Tuning a nanobody against an Alishewanella DinB family protein

The target is a DinB family protein from Alishewanella, possibly a single domain of it. The site is a mostly helical surface with some adjoining loop, where a leucine-rich patch is bordered by polar and charged side chains. The binder is a 122-residue nanobody (VHH). All structures and binding effects here come from computation, and none is a lab measurement.

Target sequence: MLDKILEQNRQQLDVIDAILRQVSAADYQKVLALPGEPSVGKHVRHVLGHYQQLQQGLQTGMLDYRQRERQQLIETNPLAALGLLQQQLDWLATLAGCEAIPIFHYQCAEGKGHSCLLRELDFVASHTVHHLAILQIVLLQLGYQLPAEAGVHSSTLEYRRCAP

Starting nanobody: QVQLVESGGGSAQPGGSLRLSCAVSGSIFVVYSLGWFRQAPGKQRELVARIIPYLRKINYADSVKGRFTISRDNGWNTVYLQSNSLKPEDSAVYYCNVEAFLEGDDELRDYWGQGTQVTVSS

Predicted starting complex, target first:
């Protein structure tokens, strides 16, 4: 069901929103001495970049998550990241109640393939969970408390809420 | 390059209504706020209404609360000002304003339309 996966994506982006509102501008771009040299800004840019590519792919009919996003602003400026996040939440809301599930082409290292919006929304939600798990580690190292349920897939969240 | 084009201005009777529109276009990466300002002759430009989407906040000048309503389309491409119960003191040039980051620019900047005249007869 498209509406269920849209809600999952919205919930994951709401966690990103909470992180953006909590973290200071200085800590947002602070690079940690860990493998991969992570920062909050790098992982937020990766998440929001995937939503940008999905939105663009829906518009053009060709999806390519490998396309390099040149908006360094998102990595360094949490105000810009908040603005972009809100634009992406607005975009997801326009997809609600869609009866036809769009199909499109995607580009990968091995060539071209086909996909649909439902599959890609599931993929970007899972991709976001991955980055939220890394963000959990980064935030703890910076001394922040984590938003509840960060880095947990929506199916796991449903199970936890049903268990007494 | 950013273009803001206002429309819907003109003359009205006291108690009447006008709907202002602003078409927003250009190489905008992120919009921070959208709004309407106005300037009467001999006065400073003043805020009328503003939307700050990520704060889920709409601000109105006290002088227009309850009479004017700002809205937007699904994004930032069109901003509206529904101006009801118009008074002679609402006569001014109305300017559309967007605060935004452009593509390739790391500064939050203001962009303005050329303005549209609203005249309410006395």
């Amino acid at each position: 069901m498209l509406d269920k996966i849209l809600e999952q994506n919205r919930q994951q982006l709401d966690v990103i929103d909470a992180i953006l509102r909590q973290v200071s501008a200085a800590d947002y771009q602070k690079v940690l001495a860990l493998p991969g040299e992570p920062s909050v800004g790098k992982h937020v840019r990766h998440v929001l970049g995937h939503y940008q590519q999905l939105q663009q792919g829906l518009q053009t009919g060709m999806l390519d998550y490998r396309q390099r996003e040149r908006q360094q602003l998102i990595e360094t400026n949490p105000l810009a990241a908040l603005g972009l996040l809100q634009q992406q939440l607005d975009w997801l809301a326009t997809l609600a109640g869609c009866e036809a599930i769009p199909i499109f082409h995607y580009q990968c290292a091995e060539g071209k393939g086909h996909s649909c919006l439902l599959r890609e929304l599931d993929f970007v939600a899972s991709h976001t969970v991955h980055h939220l798990a890394i963000l959990q580690i980064v935030l703890l190292q910076l001394g922040y408390q984590l938003p509840a349920e960060a880095g947990v897939h929506s199916s796991t969240l449903e199970y936890r809420r049903c268990a007494p | 390059q950013v273009q803001l084009v206002e429309s819907g201005g003109g003359s009205a009777q006291p108690g009447g209504s006008l709907r202002l529109s602003c078409a927003v276009s250009g190489s905008i990466f992120v919009v921070y706020s959208l709004g309407w300002f106005r300037q009467a002759p001999g006065k400073q430009r003043e805020l009328v209404a503003r939307i700050i989407p990520y704060l889920r906040k709409i601000n109105y000048a006290d002088s227009v609360k309850g009479r004017f309503t700002i809205s937007r389309d699904n994004g930032w491409n069109t901003v509206y000002l529904q101006s009801n119960s118009l008074k002679p003191e609402d006569s001014a040039v109305y300017y559309c304003n967007v605060e935004a980051f452009l593509e390739g620019d790391d500064e939050l900047r203001d962009y303005w339309g050329q303005g549209t005249q609203v005249t309410v007869s006395s």

Numbering runs sequentially along each chain, without an antibody numbering scheme. The starting nanobody's CDR1 lies across the patch, with F29 against target Q71, L73 and I74, V30 against G83 and L84, and Y32 against L79. In CDR2, Y54 meets target R21, L79 and L82, while F101 in CDR3 covers L73 and A80. Framework R72 forms a salt bridge with target D90. Mutations are always in the nanobody, and each trial builds on the current lead, the best design so far.

1. In simulations of the complex, V30I/Y54L/E103M is predicted to bind far less favorably than the starting design, which remains the lead. No reliable binding pose emerges. In the lead, V30 sits against target G83 and L84, Y54 touches L79 and L82 and makes a backbone hydrogen bond with R21, and E103 has no lasting contact. Isoleucine adds bulk and leucine removes a flat ring, but the damage can't be assigned to any one mutation.

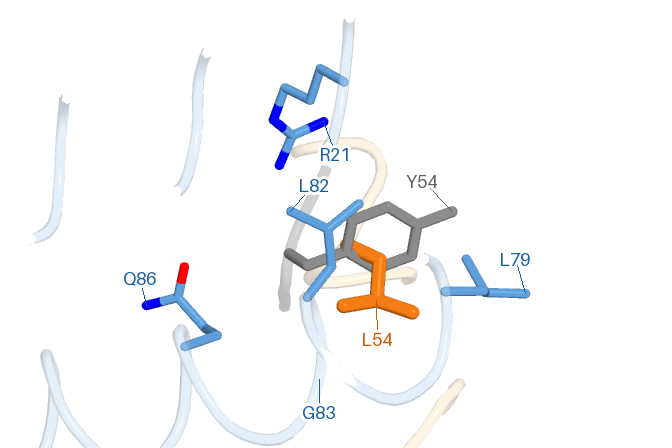
Y54L near target R21, L79 and L82, with the old side chain gray, the new one orange and target residues blue. Each close-up shows one of several predicted models, with close polar atoms joined by dashes; a bond that most other predictions lack is treated as absent in the text.

2. Here's the takeaway for F101Y: predicted binding improves, and this becomes the current lead. The ring keeps its place against target L73 and A80 and gains a hydrogen bond to N77. Nanobody F29 also picks up a backbone hydrogen bond to target Q87. Tyrosine probably suits this spot because it preserves the nonpolar contact while offering a hydroxyl to a polar neighbor.

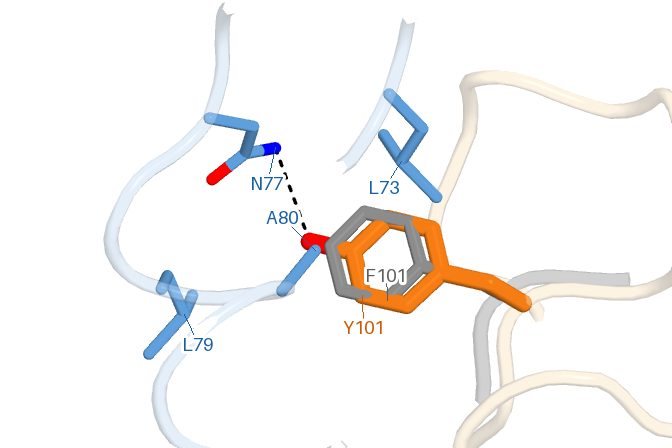
F101Y with target L73, N77, L79 and A80.

3. Predicted binding with F29Y/Y54L worsens sharply, and the complex has no convincing arrangement. In the lead, F29 nestles among target Q71, L73, I74 and L84, and Y54 lies against L79 and L82. Y54L also appeared in trial 1, which makes it a suspect, though it hasn't been tested alone.

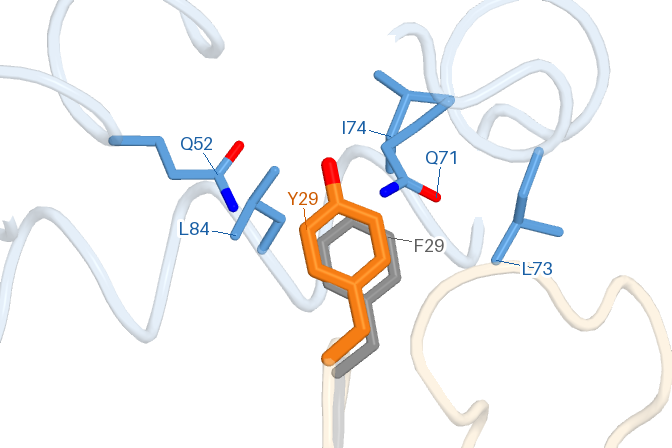
F29Y with target Q52, Q71, L73, I74 and L84.

4. Given F29W, the model would expect greatly diminished binding. Tryptophan still touches target Q71, L73 and I74 and keeps the backbone bond to Q87, but it loses L84. Elsewhere, nanobody V30 reaches target A80 and W76 hydrogen bonds to D90, yet these gains don't rescue it. The larger double ring may simply fit this spot less well.

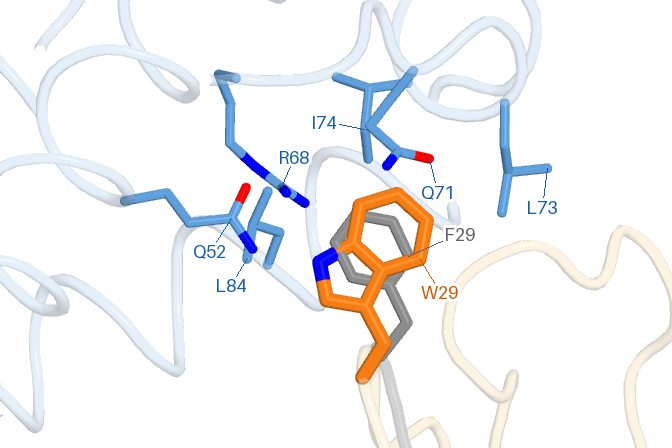
F29W with target Q71, L73, I74 and L84.

5. What is modeled next is V31N, and it appears to impair binding severely. The nanobody no longer settles into a dependable pose. V31's contact is a backbone hydrogen bond to target Q87, which asparagine could in principle keep, so the contacts don't explain this result. A nonpolar side chain here may help hold CDR1 in shape.

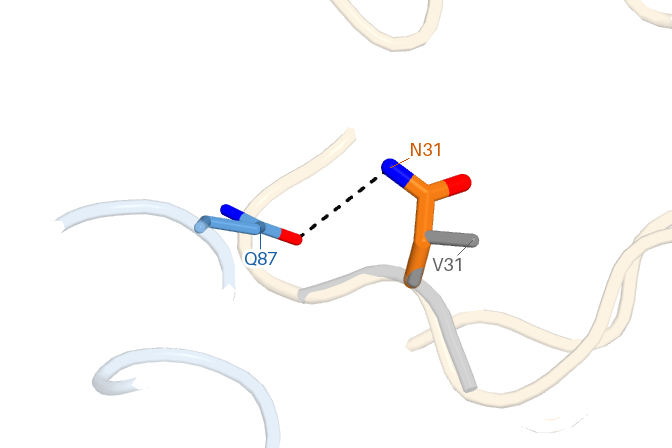
V31N beside target Q87.

6. In simulations, V30S is predicted to bind much less favorably than the current lead, with no trustworthy pose. Valine rests against target G83 and L84. Glycine has no side chain, so it leaves a shallow spot on the helix that a compact nonpolar group can cover. Serine is smaller and polar, and it probably fills that spot poorly.

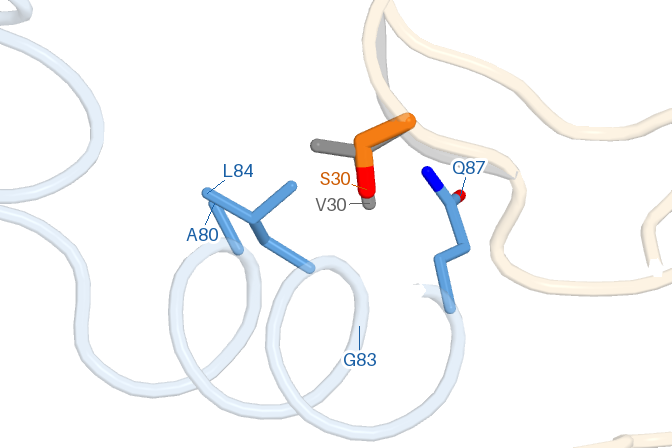
V30S overlaid on the earlier design's pose, with target A80, G83, L84 and Q87.

7. The takeaway for Y54V/R56A/D105K is that predicted binding deteriorates badly. No clear pose is found. In the lead, R56 only grazes target Q86 and L89, and D105 only grazes L73, whereas Y54 is well engaged with R21, L79 and L82. Losing the ring at 54 is a plausible cause, but the charge changes could contribute too.

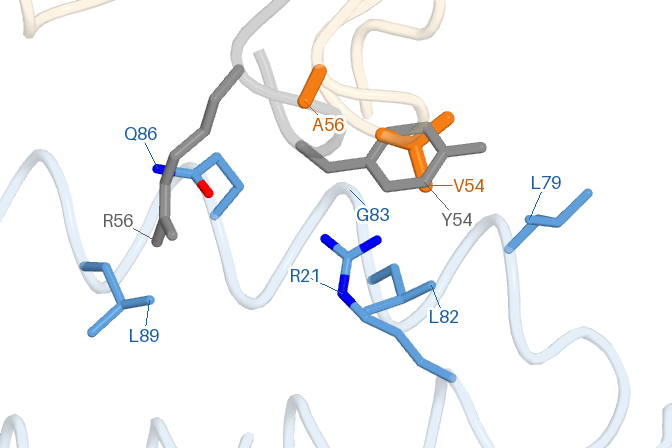
Y54V and R56A with target R21, L79, L82, Q86 and L89.

8. Modeled binding with V31T/P53G/Y101F drops steeply, leaving the pose uncertain. Y101F removes the hydroxyl that bonds to target N77, though the starting design held a pose with phenylalanine. Threonine puts a polar group on the residue whose backbone meets target Q87. P53 only brushes target Q86, but replacing rigid proline with glycine could loosen CDR2. These effects can't be separated.

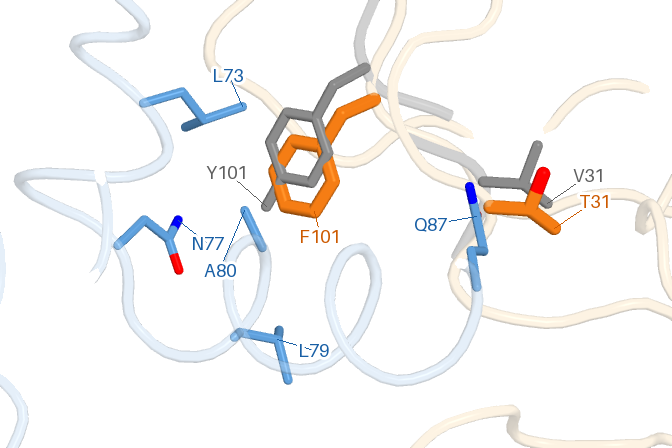
Y101F and V31T with target L73, N77, A80 and Q87.

9. Given Y101I, the model would expect far weaker binding, and it can't place the nanobody with any certainty. Isoleucine has neither the flat ring that covers target L73 and A80 nor a hydroxyl for N77. Since phenylalanine held a pose without that hydroxyl, the ring's shape and reach probably matter more than hydrophobicity alone.

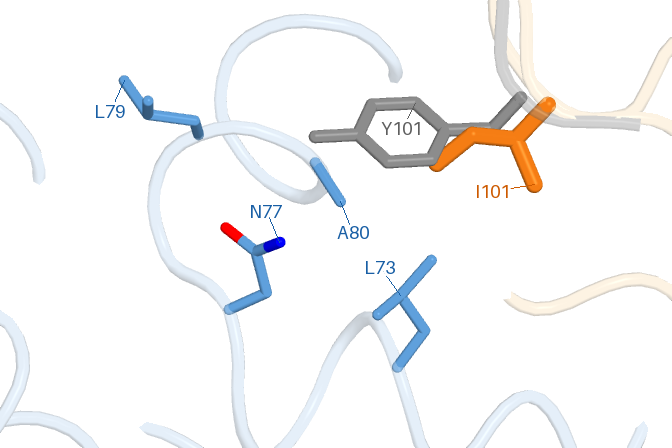
Y101I with target L73, N77, L79 and A80.

10. Modeled together, F29Y/V31I/Y54H appears to enhance binding, and it becomes the current lead. Y29 keeps the phenylalanine's contacts and also reaches target Q52. I31 retains the backbone bond to Q87. H54 keeps the backbone bond to R21 and the contact with L82, trading L79 for G83 and Q86. Framework W76 now leans on target Q86 and D90 and hydrogen bonds to D90. No single mutation earns the credit, but tyrosine can evidently work at 29, which strengthens the case against Y54L in trial 3.

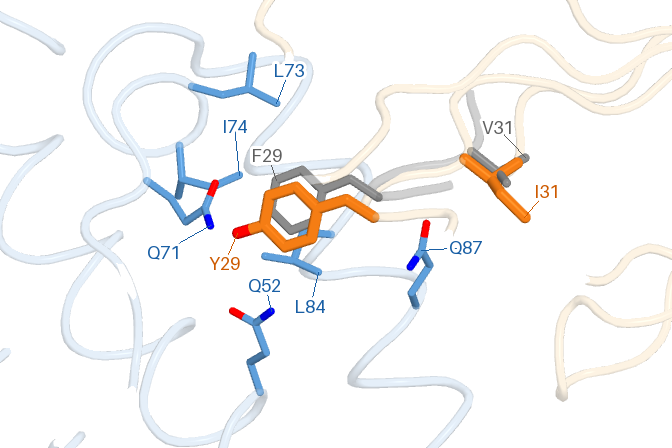
F29Y and V31I with target Q52, Q71, L73, I74, L84 and Q87.

11. In simulations, V30A/Y32R/Y101H is predicted to bind far less favorably than the current lead and finds no settled pose. Alanine offers less surface to target G83 and L84, and histidine probably can't span L73, A80 and N77 as tyrosine does. Y32 makes only glancing contact with target L79 in this lead, and arginine would put a charge beside that leucine. Any of these could hurt.

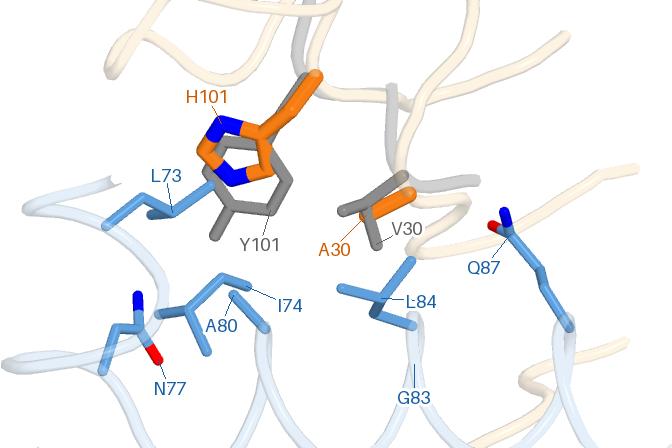
V30A and Y101H overlaid on the earlier design's pose, with target L73, N77, A80, G83 and L84.

12. For Y32L/D106E, the takeaway is that predicted binding improves, so both mutations carry forward in the current lead. L32 sits properly against target L79, which tyrosine only skimmed. E106 stays peripheral, lightly touching Q72 and L73. Nanobody V30 gains target A80, P53 engages Q86, and H54 gives up G83 for L79. A snug leucine pairing is an attractive explanation, although a share for D106E can't be excluded.

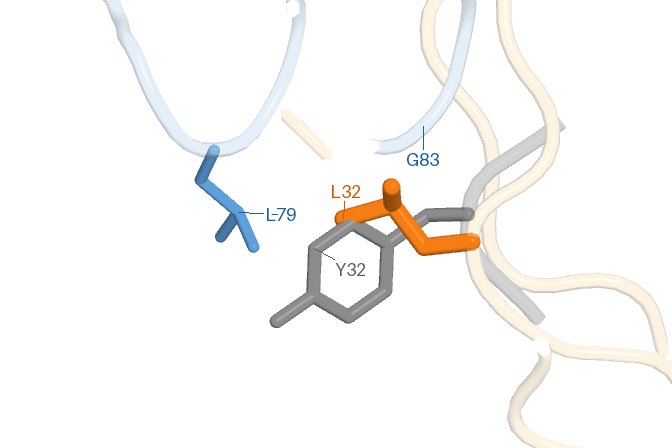
Y32L with target L79 and G83.

13. Predicted binding with Y29H/V30Q/H54Q worsens greatly, and no credible pose remains. In the lead, Y29 covers target Q71, L73, I74 and L84, V30 covers A80, G83 and L84, and H54 lies against L79 and L82. The mutations put polar groups against largely nonpolar surface and remove the ring at 54. That is a likely mismatch, though the individual costs are unknown.

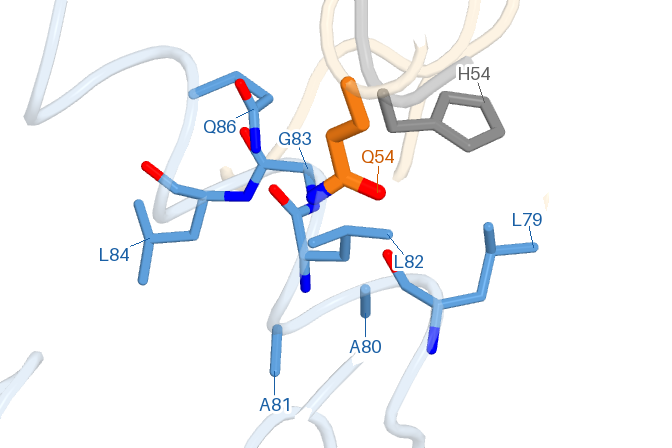
H54Q overlaid on the earlier design's pose, with target L79, L82, G83 and Q86.

14. Given Y29I/L32N, the model would expect much poorer binding. I29 makes a backbone hydrogen bond to target Q87 but loses the ring's contacts with Q71, L73, I74 and L84. N32 lets go of L79 and finds no regular partner. Nanobody E106 moves against target Q72, which is apparently little compensation for all that lost packing.

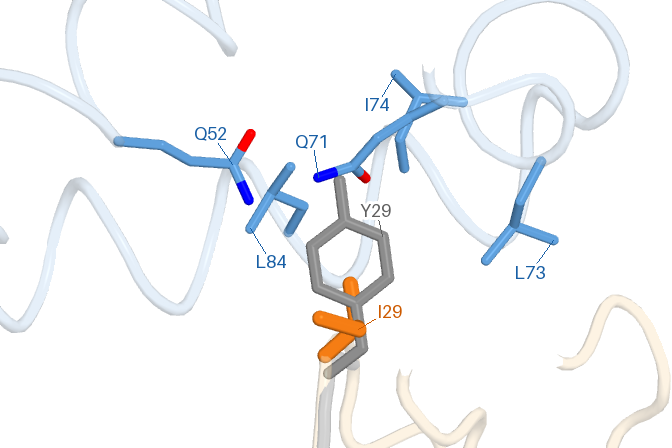
Y29I with target Q52, Q71, L73, I74 and L84.

15. The variant modeled here is L32V/Y101R/D105E, and it appears to impair binding heavily. Its placement on the target is unresolved. Valine may be too short to reach target L79, and arginine replaces the ring over L73 and A80 with a flexible, charged chain. D105 hardly meets L73, so its conservative swap is the least obvious suspect, but nothing is isolated.

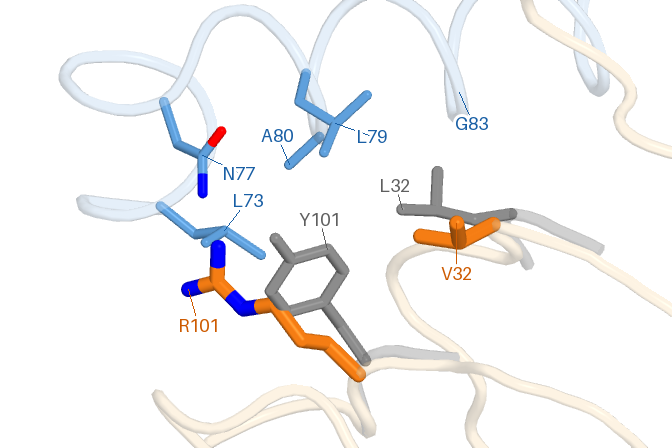
Y101R and L32V overlaid on the earlier design's pose, with target L73, N77, L79 and A80.

16. In simulations, L32N alone is predicted to bind less favorably than the current lead. Asparagine again loses target L79, and nanobody W76 loses Q86. Y29 gains a hydrogen bond to target Q52 and E106 rests on Q72, but these don't make up the difference. This supports a nonpolar partner for L79. The decline is milder than in trial 14, suggesting that Y29I did additional harm there.

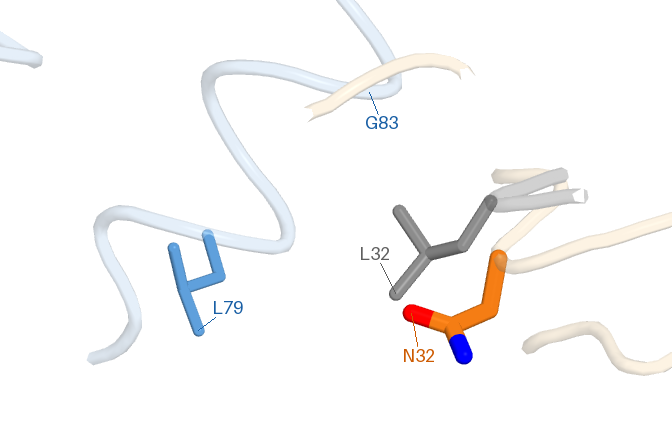
L32N with target L79 and G83.

17. The takeaway for L32M/Y101N is a large drop in predicted binding, without a well-defined pose. Methionine is still nonpolar and might serve against target L79. Asparagine can form hydrogen bonds, but it lacks the ring that covers L73 and A80 and may fall short of N77. Trial 9 makes Y101N the likelier cause, though L32M isn't cleared.

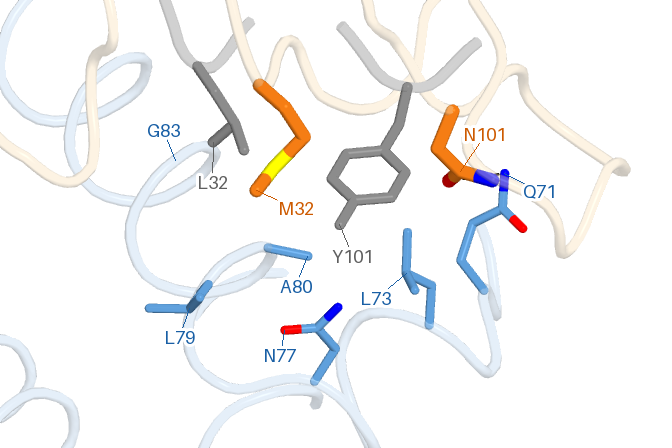
Y101N and L32M with target L73, N77, L79 and A80.

The best design overall is the one from trial 12, carrying F29Y/V31I/Y32L/Y54H/F101Y/D106E. It is predicted to bind far better than the starting nanobody, and its interface is modeled with confidence.

Final nanobody: QVQLVESGGGSAQPGGSLRLSCAVSGSIYVILSLGWFRQAPGKQRELVARIIPHLRKINYADSVKGRFTISRDNGWNTVYLQSNSLKPEDSAVYYCNVEAYLEGDEELRDYWGQGTQVTVSS

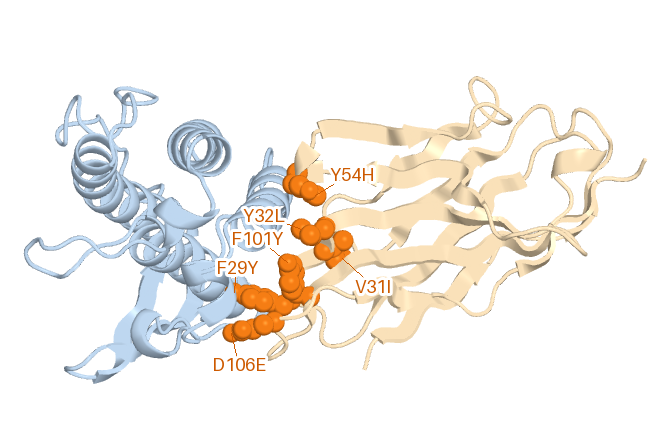
The whole final complex, with the target pale blue, the nanobody pale orange and side chains that differ from the start as orange spheres.

For this target, the predictions favor close coverage of the nonpolar patch by well-sized side chains. Nanobody position 29 does best with tyrosine or phenylalanine against target Q71, L73, I74 and L84. Position 101 favors tyrosine, which covers L73 and A80 and hydrogen bonds to N77. Between them, compact valine suits position 30 over A80, G83 and L84, and leucine suits position 32 against L79. Position 31 works with valine or isoleucine, its backbone bonding to Q87. Position 54 appears to prefer histidine or tyrosine beside L79 and L82, though it was only changed alongside other mutations.

Around the edge, the final model has nanobody W76 against target Q86, Q87 and D90, R72 salt-bridged to D90, and R56 salt-bridged to D17. R56 also sits near like-charged target R21, as nanobody E103 does near E69, and no trial isolates the effect of either pairing.

The predictions argue against tryptophan at 29, small polar side chains at 30 to 32, and giving up the ring at 101 or, less certainly, at 29 or 54. Extra contacts at the rim don't compensate in these models when the central packing is lost.